Engineer: The target is an LLM class flavin-dependent oxidoreductase from Actinomycetes: MSELKIGTGVPMTLDGADDPRRPAVTDAARAIEELGFESLWVSDLIIGDGTPTLEAALVLAAAAAATERIDLGFSVLTVPLRPAAWIATQIATLQALSGDRLLLGVGSGGFPDSPFWQALEVPSRERGPRTDATLRALPRLLAGEPTDLVPDAPPLTLGPSTPMPPVLVGGNSPVAMRRAVEFGGWFPSLISPDDLRPAVTRLRELADERGMPAPSVTVGGHLIVGADESARSARESFVRNLVEAHGMSPEVAANVPMTAASPAELADVFAAYEAAGADRIVTGPDNGDYRAGLQMMIEARTLLN

The starting minibinder is: GESLKLILLKNKYRILRGFLVELLLFFDNDNPDPEDEADVKAKRITDKYIEILEKLKKEIKENE

Co-folded model of the target and the binder:
């Protein structure tokens, strides 16, 4: 009996708002909950390129207000973009507004050359250590305990107290895996089931070496739906970009996108990730009718029972 | 409604932009040094994606 959790993203951009197949954020959030997904997700997508892009924490707050039971996640929050105190207040607010439904996917990476990152004056160095420092401070800050964030400054005490959300650490590097062991969750993306299996084995070995529990595994991905020309074109572009821009071998790249023309095919994809060690898949339709793609995901999940 | 060409262009842009953001979110290099091969590779990949996205955005605008 499968225990695999399936989550999906809400649309974060307003370009294409005239497309009747791209619902508004709150309508998408309601639909995702009504369909029976375990979780819904938002991403830090602002880079200052002129794309009308929504702020992740504010979208998640709107989703929290539109839903009652579904878990609400960052896939992922870019920790270096914000001071630790600001992140703590955003998390506390989201927990209070949602009734403690937050899942805290985090990353230390980003786009330091983007206009947005430059406008925020985010340091190009020390992003990892800043991420670690923020994550280590969060439990005390969220508990309402006095916390020393700045040398020689008064301790910060926040309220109200809220639970620390589960943390899911993004990244495929050795540093990201050590961080995932420390904080209890790993959130890889752009990884096939064949590559995920040995990575999960290594992750569990690392946890054992440190006397820590095995971290949860949440896999992010893109779903390409159908067998029509739109689907074939989208898949070809996806794979080409993994080879040409990312530098993957063609054999590896061919297996990275999640593609399916039927619930049975998608169930096979989900089963492969679960067998490789995934506890949750966060994916969504990149083409075709948004709601039809979500329905296929739920039908596929049902077939795993 | 929108033409098929415009729909396909918008989907391609959205997918590629999603790739760029995912790449950026998962680069956790603690030592961004111009002599570091991982940092150089990340910047080259990012610059390539930006170039492609700008061309697609221009093409979308021309077909609207």
């Amino acid at each position: 009996m499968s225990e695999l959790k399936i989550g999906t993203g809400v649309p974060m951009t307003l370009d294409g708002a005239d497309d009747p197949r791209r619902p508004a954020v709150t309508d998408a959030a309601r639909a995702i909950e009504e369909l029976g997904f375990e979780s819904l997700w938002v991403s830090d997508l602002i880079i200052g390129d002129g794309t009308p892009t929504l702020e992740a924490a504010l979208v998640l707050a709107a989703a929290a207000a539109a839903t009652e039971r579904i878990d609400l996640g960052f896939s992922v929050l870019t920790v270096p973009l914000r001071p630790a105190a600001w992140i703590a207040t955003q998390i506390a607010t989201l927990q209070a507004l949602s009734g403690d439904r937050l899942l805290l996917g985090v990353g230390s990476g980003g786009f330091p050359d983007s206009p947005f990152w430059q406008a925020l004056e985010v340091p190009s160095r020390e992003r990892g250590p800043r991420t670690d420092a923020t994550l280590r401070a969060l439990p005390r800050l969220l508990a309402g305990e006095p916390t020393d964030l700045v040398p020689d400054a008064p301790p910060l005490t926040l309220g109200p107290s809220t639970p620390m959300p589960p943390v899911l650490v993004g990244g495929n590097s050795p540093v990201a895996m050590r961080r995932a062991v420390e904080f209890g969750g790993w959130f890889p993306s752009l990884i096939s089931p064949d590559d995920l299996r040995p990575a999960v084995t290594r992750l569990r070995e690392l946890a054992d070496e440190r006397g820590m529990p095995a971290p949860s595994v949440t896999v992010g991905g893109h779903l390409i739906v159908g067998a029509d020309e739109s689907a074939r074109s989208a898949r070809e572009s996806f794979v080409r970009n993994l080879v040409e821009a990312h530098g993957m071998s063609p054999e590896v790249a061919a297996n990275v996108p999640m593609t399916a023309a039927s619930p049975a095919e998608l169930a096979d994809v989900f089963a492969a990730y679960e067998a490789a060690g995934a506890d949750r898949i966060v994916t969504g339709p990149d083409n075709g009718d948004y709601r039809a793609g979500l329905q296929m995901m739920i039908e596929a999940r049902t077939l795993l029972n | 409604g929108e033409s098929l060409k415009l729909i396909l262009l918008k989907n391609k842009y959205r997918i590629l932009r999603g790739f760029l953001v995912e790449l950026l979110l998962f680069f956790d290099n603690d030592n961004p040094d111009p002599e570091d091969e991982a940092d150089v590779k990340a910047k080259r990949i990012t610059d390539k994606y930006i170039e492609i996205l700008e061309k697609l955005k221009k093409e979308i605008k021309e077909n609207e």

Analyst: All structures and binding effects here are computed, and none has been checked by experiment.

Engineer: In the binder's first helix, Phe19 rests against the target's Phe238 and Asn241. Does Phe19Gln leave binding intact?

Analyst: Yes, and predicted binding improves greatly. Glutamine stays against Phe238, reaches target Leu242, and hydrogen-bonds to Asn241 and the Phe238 backbone. Its amide probably satisfies polar groups that a phenyl ring can only cover. This mutant becomes the parent.

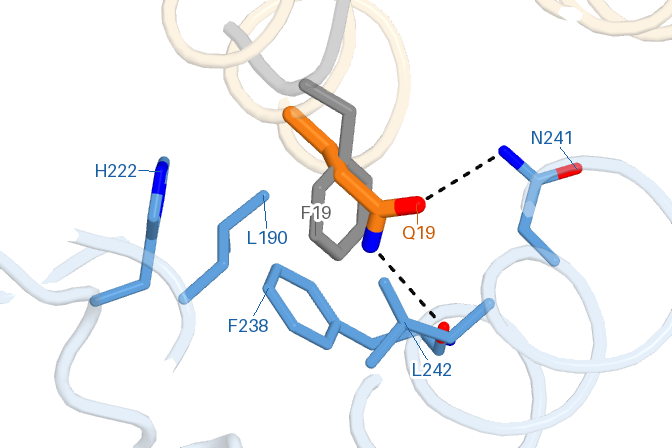
Phe19Gln, with the old side chain gray, the new one orange, and target residues including Phe238, Asn241 and Leu242 blue. The close-ups each come from a single predicted structure, whose polar contacts are dashed; the text follows the consensus of the predictions, so the two can differ.

Engineer: Binder Asn11, earlier in that helix, only grazes target Ser230. Following Asn11Gly, how does the mutant compare with the parent?

Analyst: It is predicted to bind comparably. Glycine makes no lasting contact, but there was apparently little to lose. The parent stays.

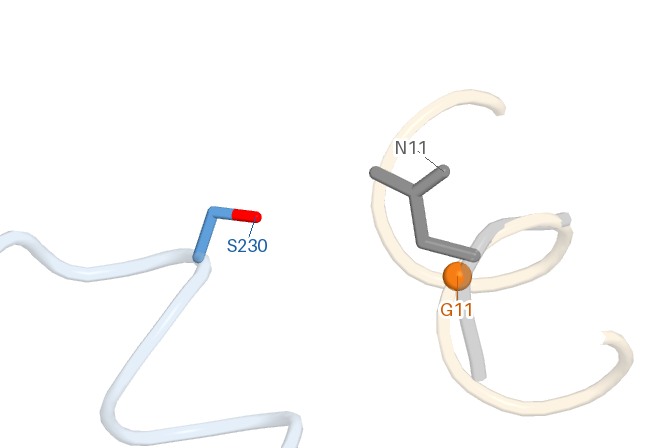
Asn11Gly beside target Ser230.

Engineer: Arg17, also in the first helix, forms a salt bridge with target Asp49 and a hydrogen bond with Thr51. What consequence does Arg17Ile have?

Analyst: Modelled binding becomes stronger, although isoleucine only brushes target Thr13 and Thr51. The binder shifts, its Tyr13 bonding to target Asp15 and its Arg14 to the backbone of target Pro285. The benefit may come from that repositioning. This replacement carries forward.

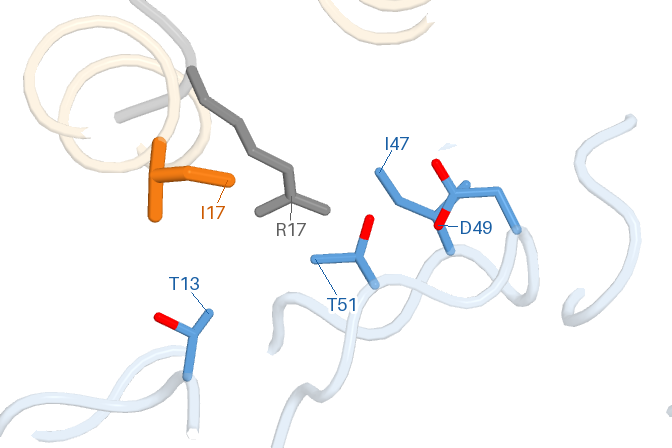
Arg17Ile with target Thr13, Asp49 and Thr51.

Engineer: In the binder's second helix, Asp39 pairs with target Arg127. Does the Asp39Asn mutant bind less well than the parent?

Analyst: Yes, less well in the prediction. Neutral asparagine lies against target Pro112, and the binder moves, losing hydrogen bonds from its Tyr13 and Arg14. The salt bridge probably helps hold this parent in position, and Asp39 stays.

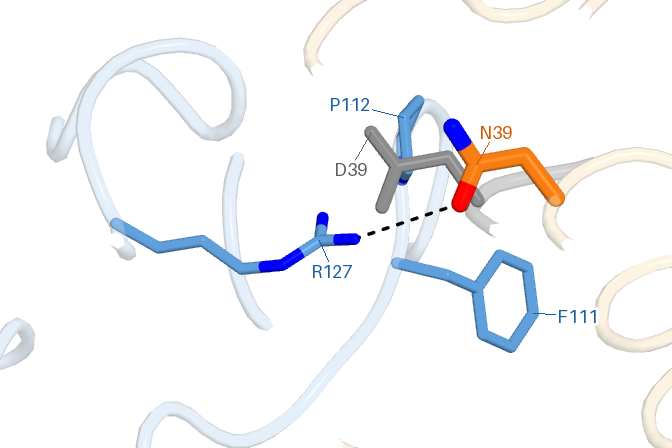
Asp39Asn with target Pro112 and Arg127.

Engineer: Binder Gln19 hydrogen-bonds to the target's Asn241 and Phe238 backbone. Does Gln19Leu leave binding intact?

Analyst: No, it impairs predicted binding. Leucine touches both residues but cannot form those bonds. With phenylalanine also inferior, the amide seems to be what matters, and glutamine remains.

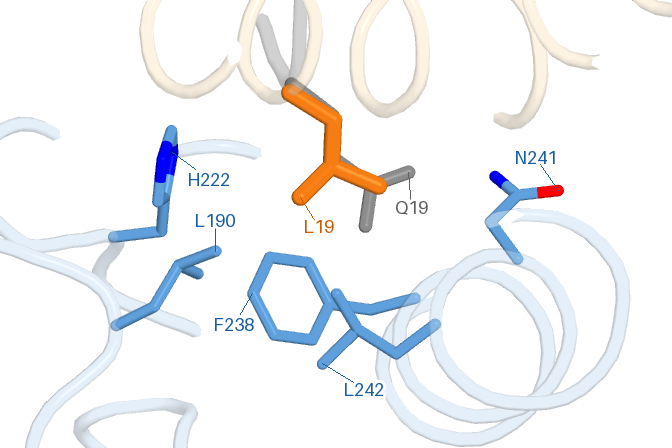
Gln19Leu with target Phe238 and Asn241.

Engineer: Leu24, late in the first helix, nestles among target Ser43, Asp44, Leu45 and Val76. Following Leu24Glu, how does binding compare?

Analyst: It is predicted to be far worse than the parent's. Glutamate keeps the Leu45 contact and bonds to target Thr78, but that probably cannot repay the cost of burying a negative charge near Asp44.

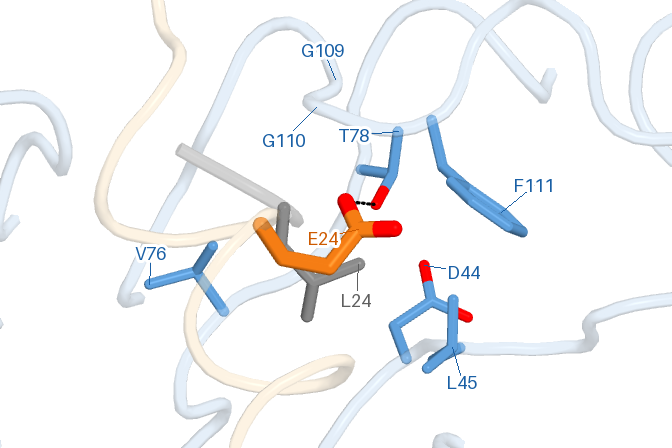
Leu24Glu with target Asp44, Leu45, Val76 and Thr78.

Engineer: Binder Tyr13 bonds to target Asp15, and Ile15 sits against target Ala234, Ser237, Phe238 and Asp286. On the second helix, Ile45 and Lys48 both touch target Ala245. What do Tyr13His, Ile15Val, Ile45Thr and Lys48Arg do together?

Analyst: Predicted binding becomes much weaker, and no reliable bound arrangement emerges. Trimming two isoleucines may remove useful packing, but there are no trustworthy contacts to explain the result or single out a replacement.

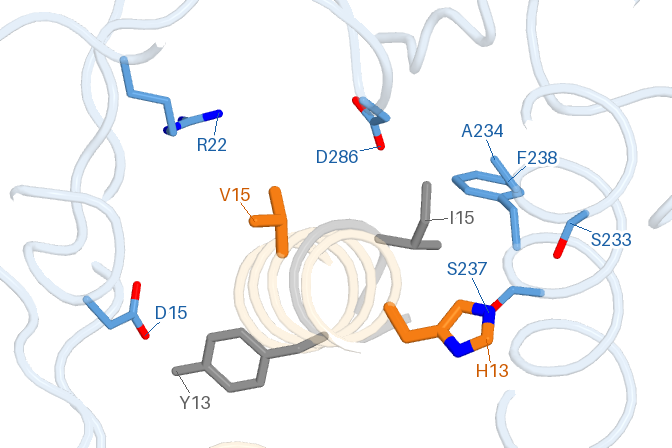
Ile15Val and Tyr13His, overlaid on the parent's pose, with target Asp15, Ala234 and Phe238.

Engineer: Binder Arg14 bonds to the target backbone from Pro285 to Gly288, and Leu25 touches target Val76 and Gly170. Binder Ile45 meets target Ala245 and His246, while Ile52 hardly reaches the surface. Does the mutant with Arg14Gly, Leu25Phe, Ile45Leu and Ile52Leu bind less well?

Analyst: Yes, it is expected to. Phe25 adds contacts with target Ser75, Phe187 and Ser189, and the new leucines change little, but Gly14 holds nothing. Losing arginine's bonds, with a helix-loosening glycine in its place, may outweigh the added packing.

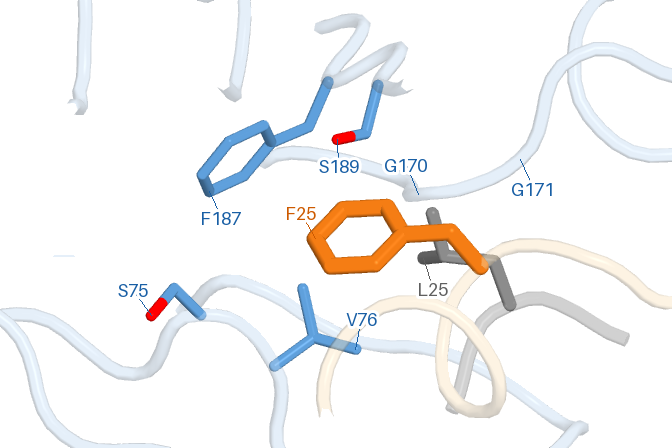
Leu25Phe with target Ser75, Val76, Phe187 and Ser189.

Engineer: Phe26 ends the binder's first helix and leans on target His246. Does Phe26Trp leave binding intact?

Analyst: No, predicted binding suffers badly. Tryptophan still meets His246, adds target Leu190, and bonds through its backbone to target Ser189. However, binder Arg14 and Leu23 each lose a hydrogen bond, so the larger ring may unsettle the helix's fit.

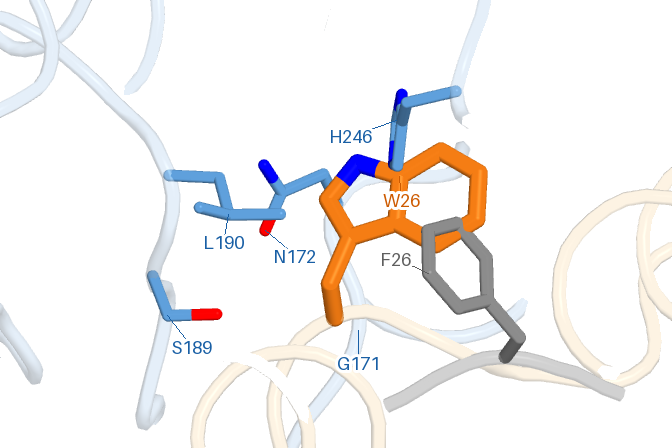
Phe26Trp, with the parent overlaid on the new pose, near target Ser189, Leu190 and His246.

Engineer: Lys12, in the first helix, skims target Ser237. Following Lys12Asn, how does the mutant compare?

Analyst: Its computed binding is comparable. Asparagine hydrogen-bonds to Ser237, perhaps merely replacing a bond to water. The parent is unchanged.

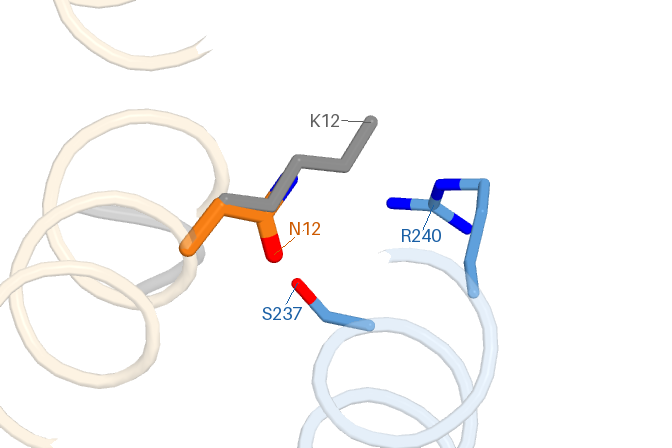
Lys12Asn with target Ser237 and Arg240.

Engineer: Binder Lys12 and Ile17 make only glancing contacts. In the second helix, Lys43 pairs with target Asp113, and Ile50 touches target Ile47. What follows from Lys12Phe, Ile17Val, Lys43Arg and Ile50Val?

Analyst: Binding becomes much weaker in the model. Phe12 lies on target Ser237 and Arg43 keeps the salt bridge, but neither valine makes steady contact, and binder Tyr13 leaves target Asp15. The shorter side chains may be responsible, though their effects are not isolated.

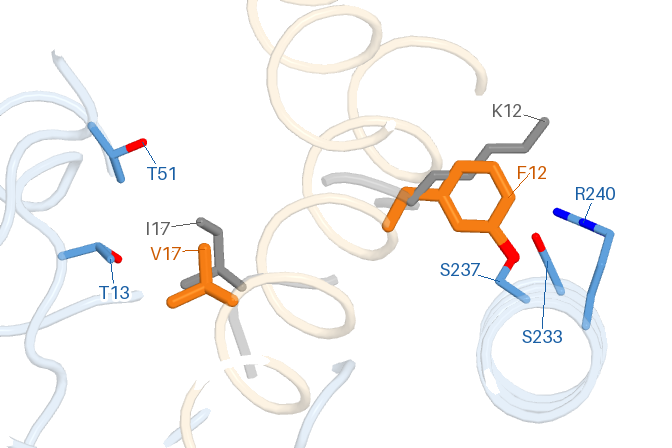
Lys12Phe and Ile17Val with target Thr13, Thr51 and Ser237.

Engineer: Returning to binder Phe26, against target His246, does the Phe26Thr mutant bind less well than the parent?

Analyst: Yes, predicted binding falls. Threonine touches target Ser189 and Leu190 instead, and binder Asp28 loses its salt bridge to target Arg179. Since larger and smaller residues both do worse, phenylalanine's size and shape seem to suit this position.

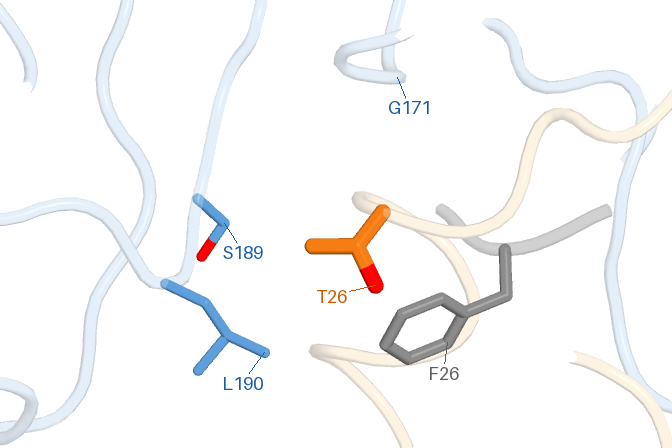
Phe26Thr, with the parent overlaid on the new pose, near target Ser189 and Leu190.

Engineer: Glu22, in the first helix, hydrogen-bonds to target Ser189 and His222. Binder Leu24, Phe26 and Asp39 have target Leu45, His246 and Arg127 among their respective partners. Do Glu22Lys, Leu24His, Phe26Trp and Asp39Ala together leave binding intact?

Analyst: No, they impair modelled binding. Lys22 keeps a bond to His222, His24 touches target Leu45 and Phe111, and Trp26 enters the target pocket around Val76 and Phe187. Ala39 meets target Pro112. Losing the Ser189 bond and Arg127 salt bridge may contribute, but the four effects cannot be separated.

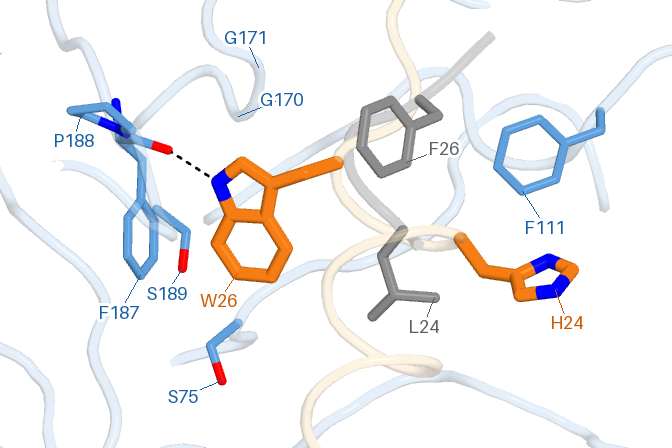
Leu24His and Phe26Trp with target Phe111, Gly170 and Phe187.

Engineer: Binder Arg14 holds the target loop around Asn287, Glu22 bonds to target Ser189 and His222, and Ile45 touches target Ala245. Lys57, late in the second helix, engages target Asp49 and Thr51. Following Arg14His, Glu22Tyr, Ile45Thr and Lys57Asn, how does binding compare?

Analyst: It is predicted to be far worse. The binder shifts, with His14 bonding to target Arg22 and Thr45 to the Ala245 backbone. Binder Tyr22 packs without glutamate's hydrogen bonds, and Asn57 disengages. Giving up several polar anchors at once is a plausible cause.

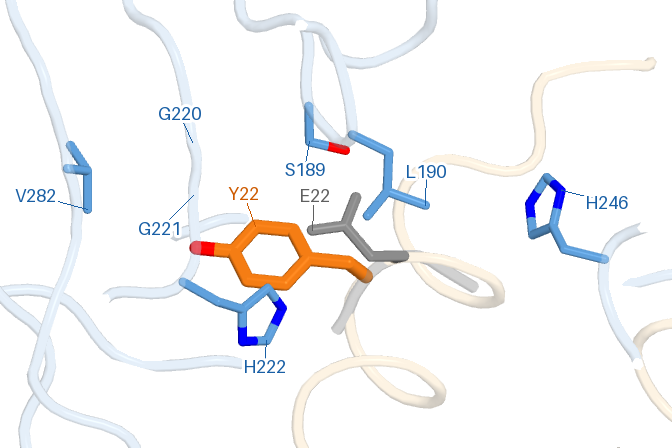
Glu22Tyr with target Ser189, Gly220 and His222.

Engineer: Binder Ile15, Leu25 and Phe26 rest against target Phe238, Val76 and His246 respectively, while Lys43 pairs with target Asp113. What consequence do Ile15Lys, Leu25Lys, Phe26Leu and Lys43Arg have?

Analyst: Expected binding becomes much weaker, and the binder cannot be placed with confidence. Lysines at two packed hydrophobic positions could be costly to bury, though no contacts are available to confirm that.

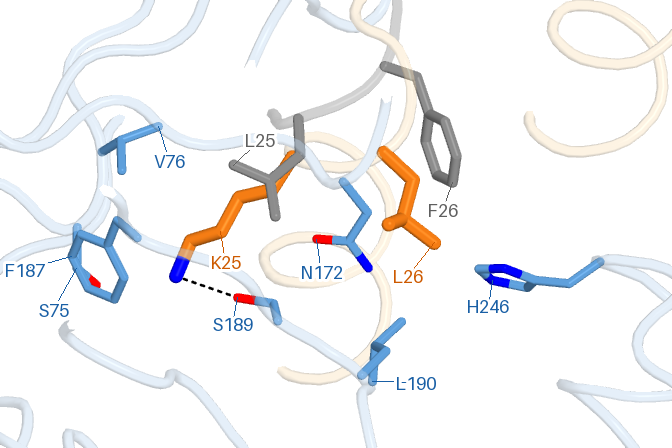
Leu25Lys and Phe26Leu with target Val76, Phe187 and His246.

Engineer: Binder Asn11 has no stable partner, while first-helix Leu23 touches target Phe111 and shares a backbone hydrogen bond with Gly110. Binder Asp39 and Lys43 pair with target Arg127 and Asp113. Does the mutant with Asn11Gln, Leu23Phe, Asp39Asn and Lys43Arg bind less well?

Analyst: No, it is predicted to bind better, and it becomes the parent. In a shifted pose, Gln11 bonds to target Ser230 and touches Asn287, while Phe23 meets target His246. Asn39 and Arg43 trade the salt bridges for packing against target Pro112 and Phe111. Asp39Asn was unfavorable alone, so its companions probably offset or alter its effect, but none can take individual credit.

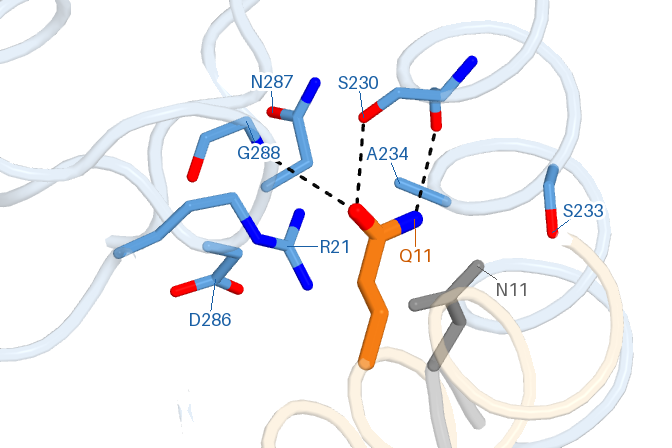
Asn11Gln with target Ser230 and Asn287.

Engineer: Which design comes out best overall?

Analyst: That mutant, which combines Phe19Gln and Arg17Ile with those four replacements. It has a confidently modelled interface and is predicted to bind far better than the start: GESLKLILLKQKYRILIGQLVEFLLFFDNDNPDPEDEANVKARRITDKYIEILEKLKKEIKENE

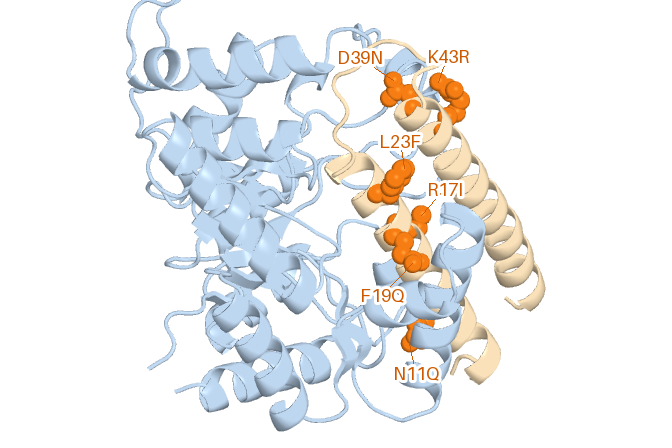
The final complex, with the target pale blue, the binder pale orange, and side chains that differ from the start as orange spheres.

Engineer: What does this target want from a binder?

Analyst: The predictions favor a first helix that mixes snug packing with well-placed hydrogen bonds. Single replacements support glutamine at 19 for target Phe238 and Asn241, isoleucine over arginine at 17, and leucine over glutamate at 24, beside target Leu45. They also favor phenylalanine at 26, which finally sits in the target's Val76 and Phe187 pocket.

Evidence from grouped replacements is less certain. It suggests keeping binder positions 15, 25 and 45 hydrophobic, along with Glu22 for target Ser189 and His222, and Lys57 for target Asp49. Binder Gln11, Phe23, Asn39 and Arg43 are supported only as a set.

The predictions argue against charges at the packed hydrophobic positions, a nonpolar residue at 19, tryptophan or threonine at 26, and Asp39Asn on its own. An extra local contact is no guarantee of better predicted binding, especially when contacts elsewhere are lost.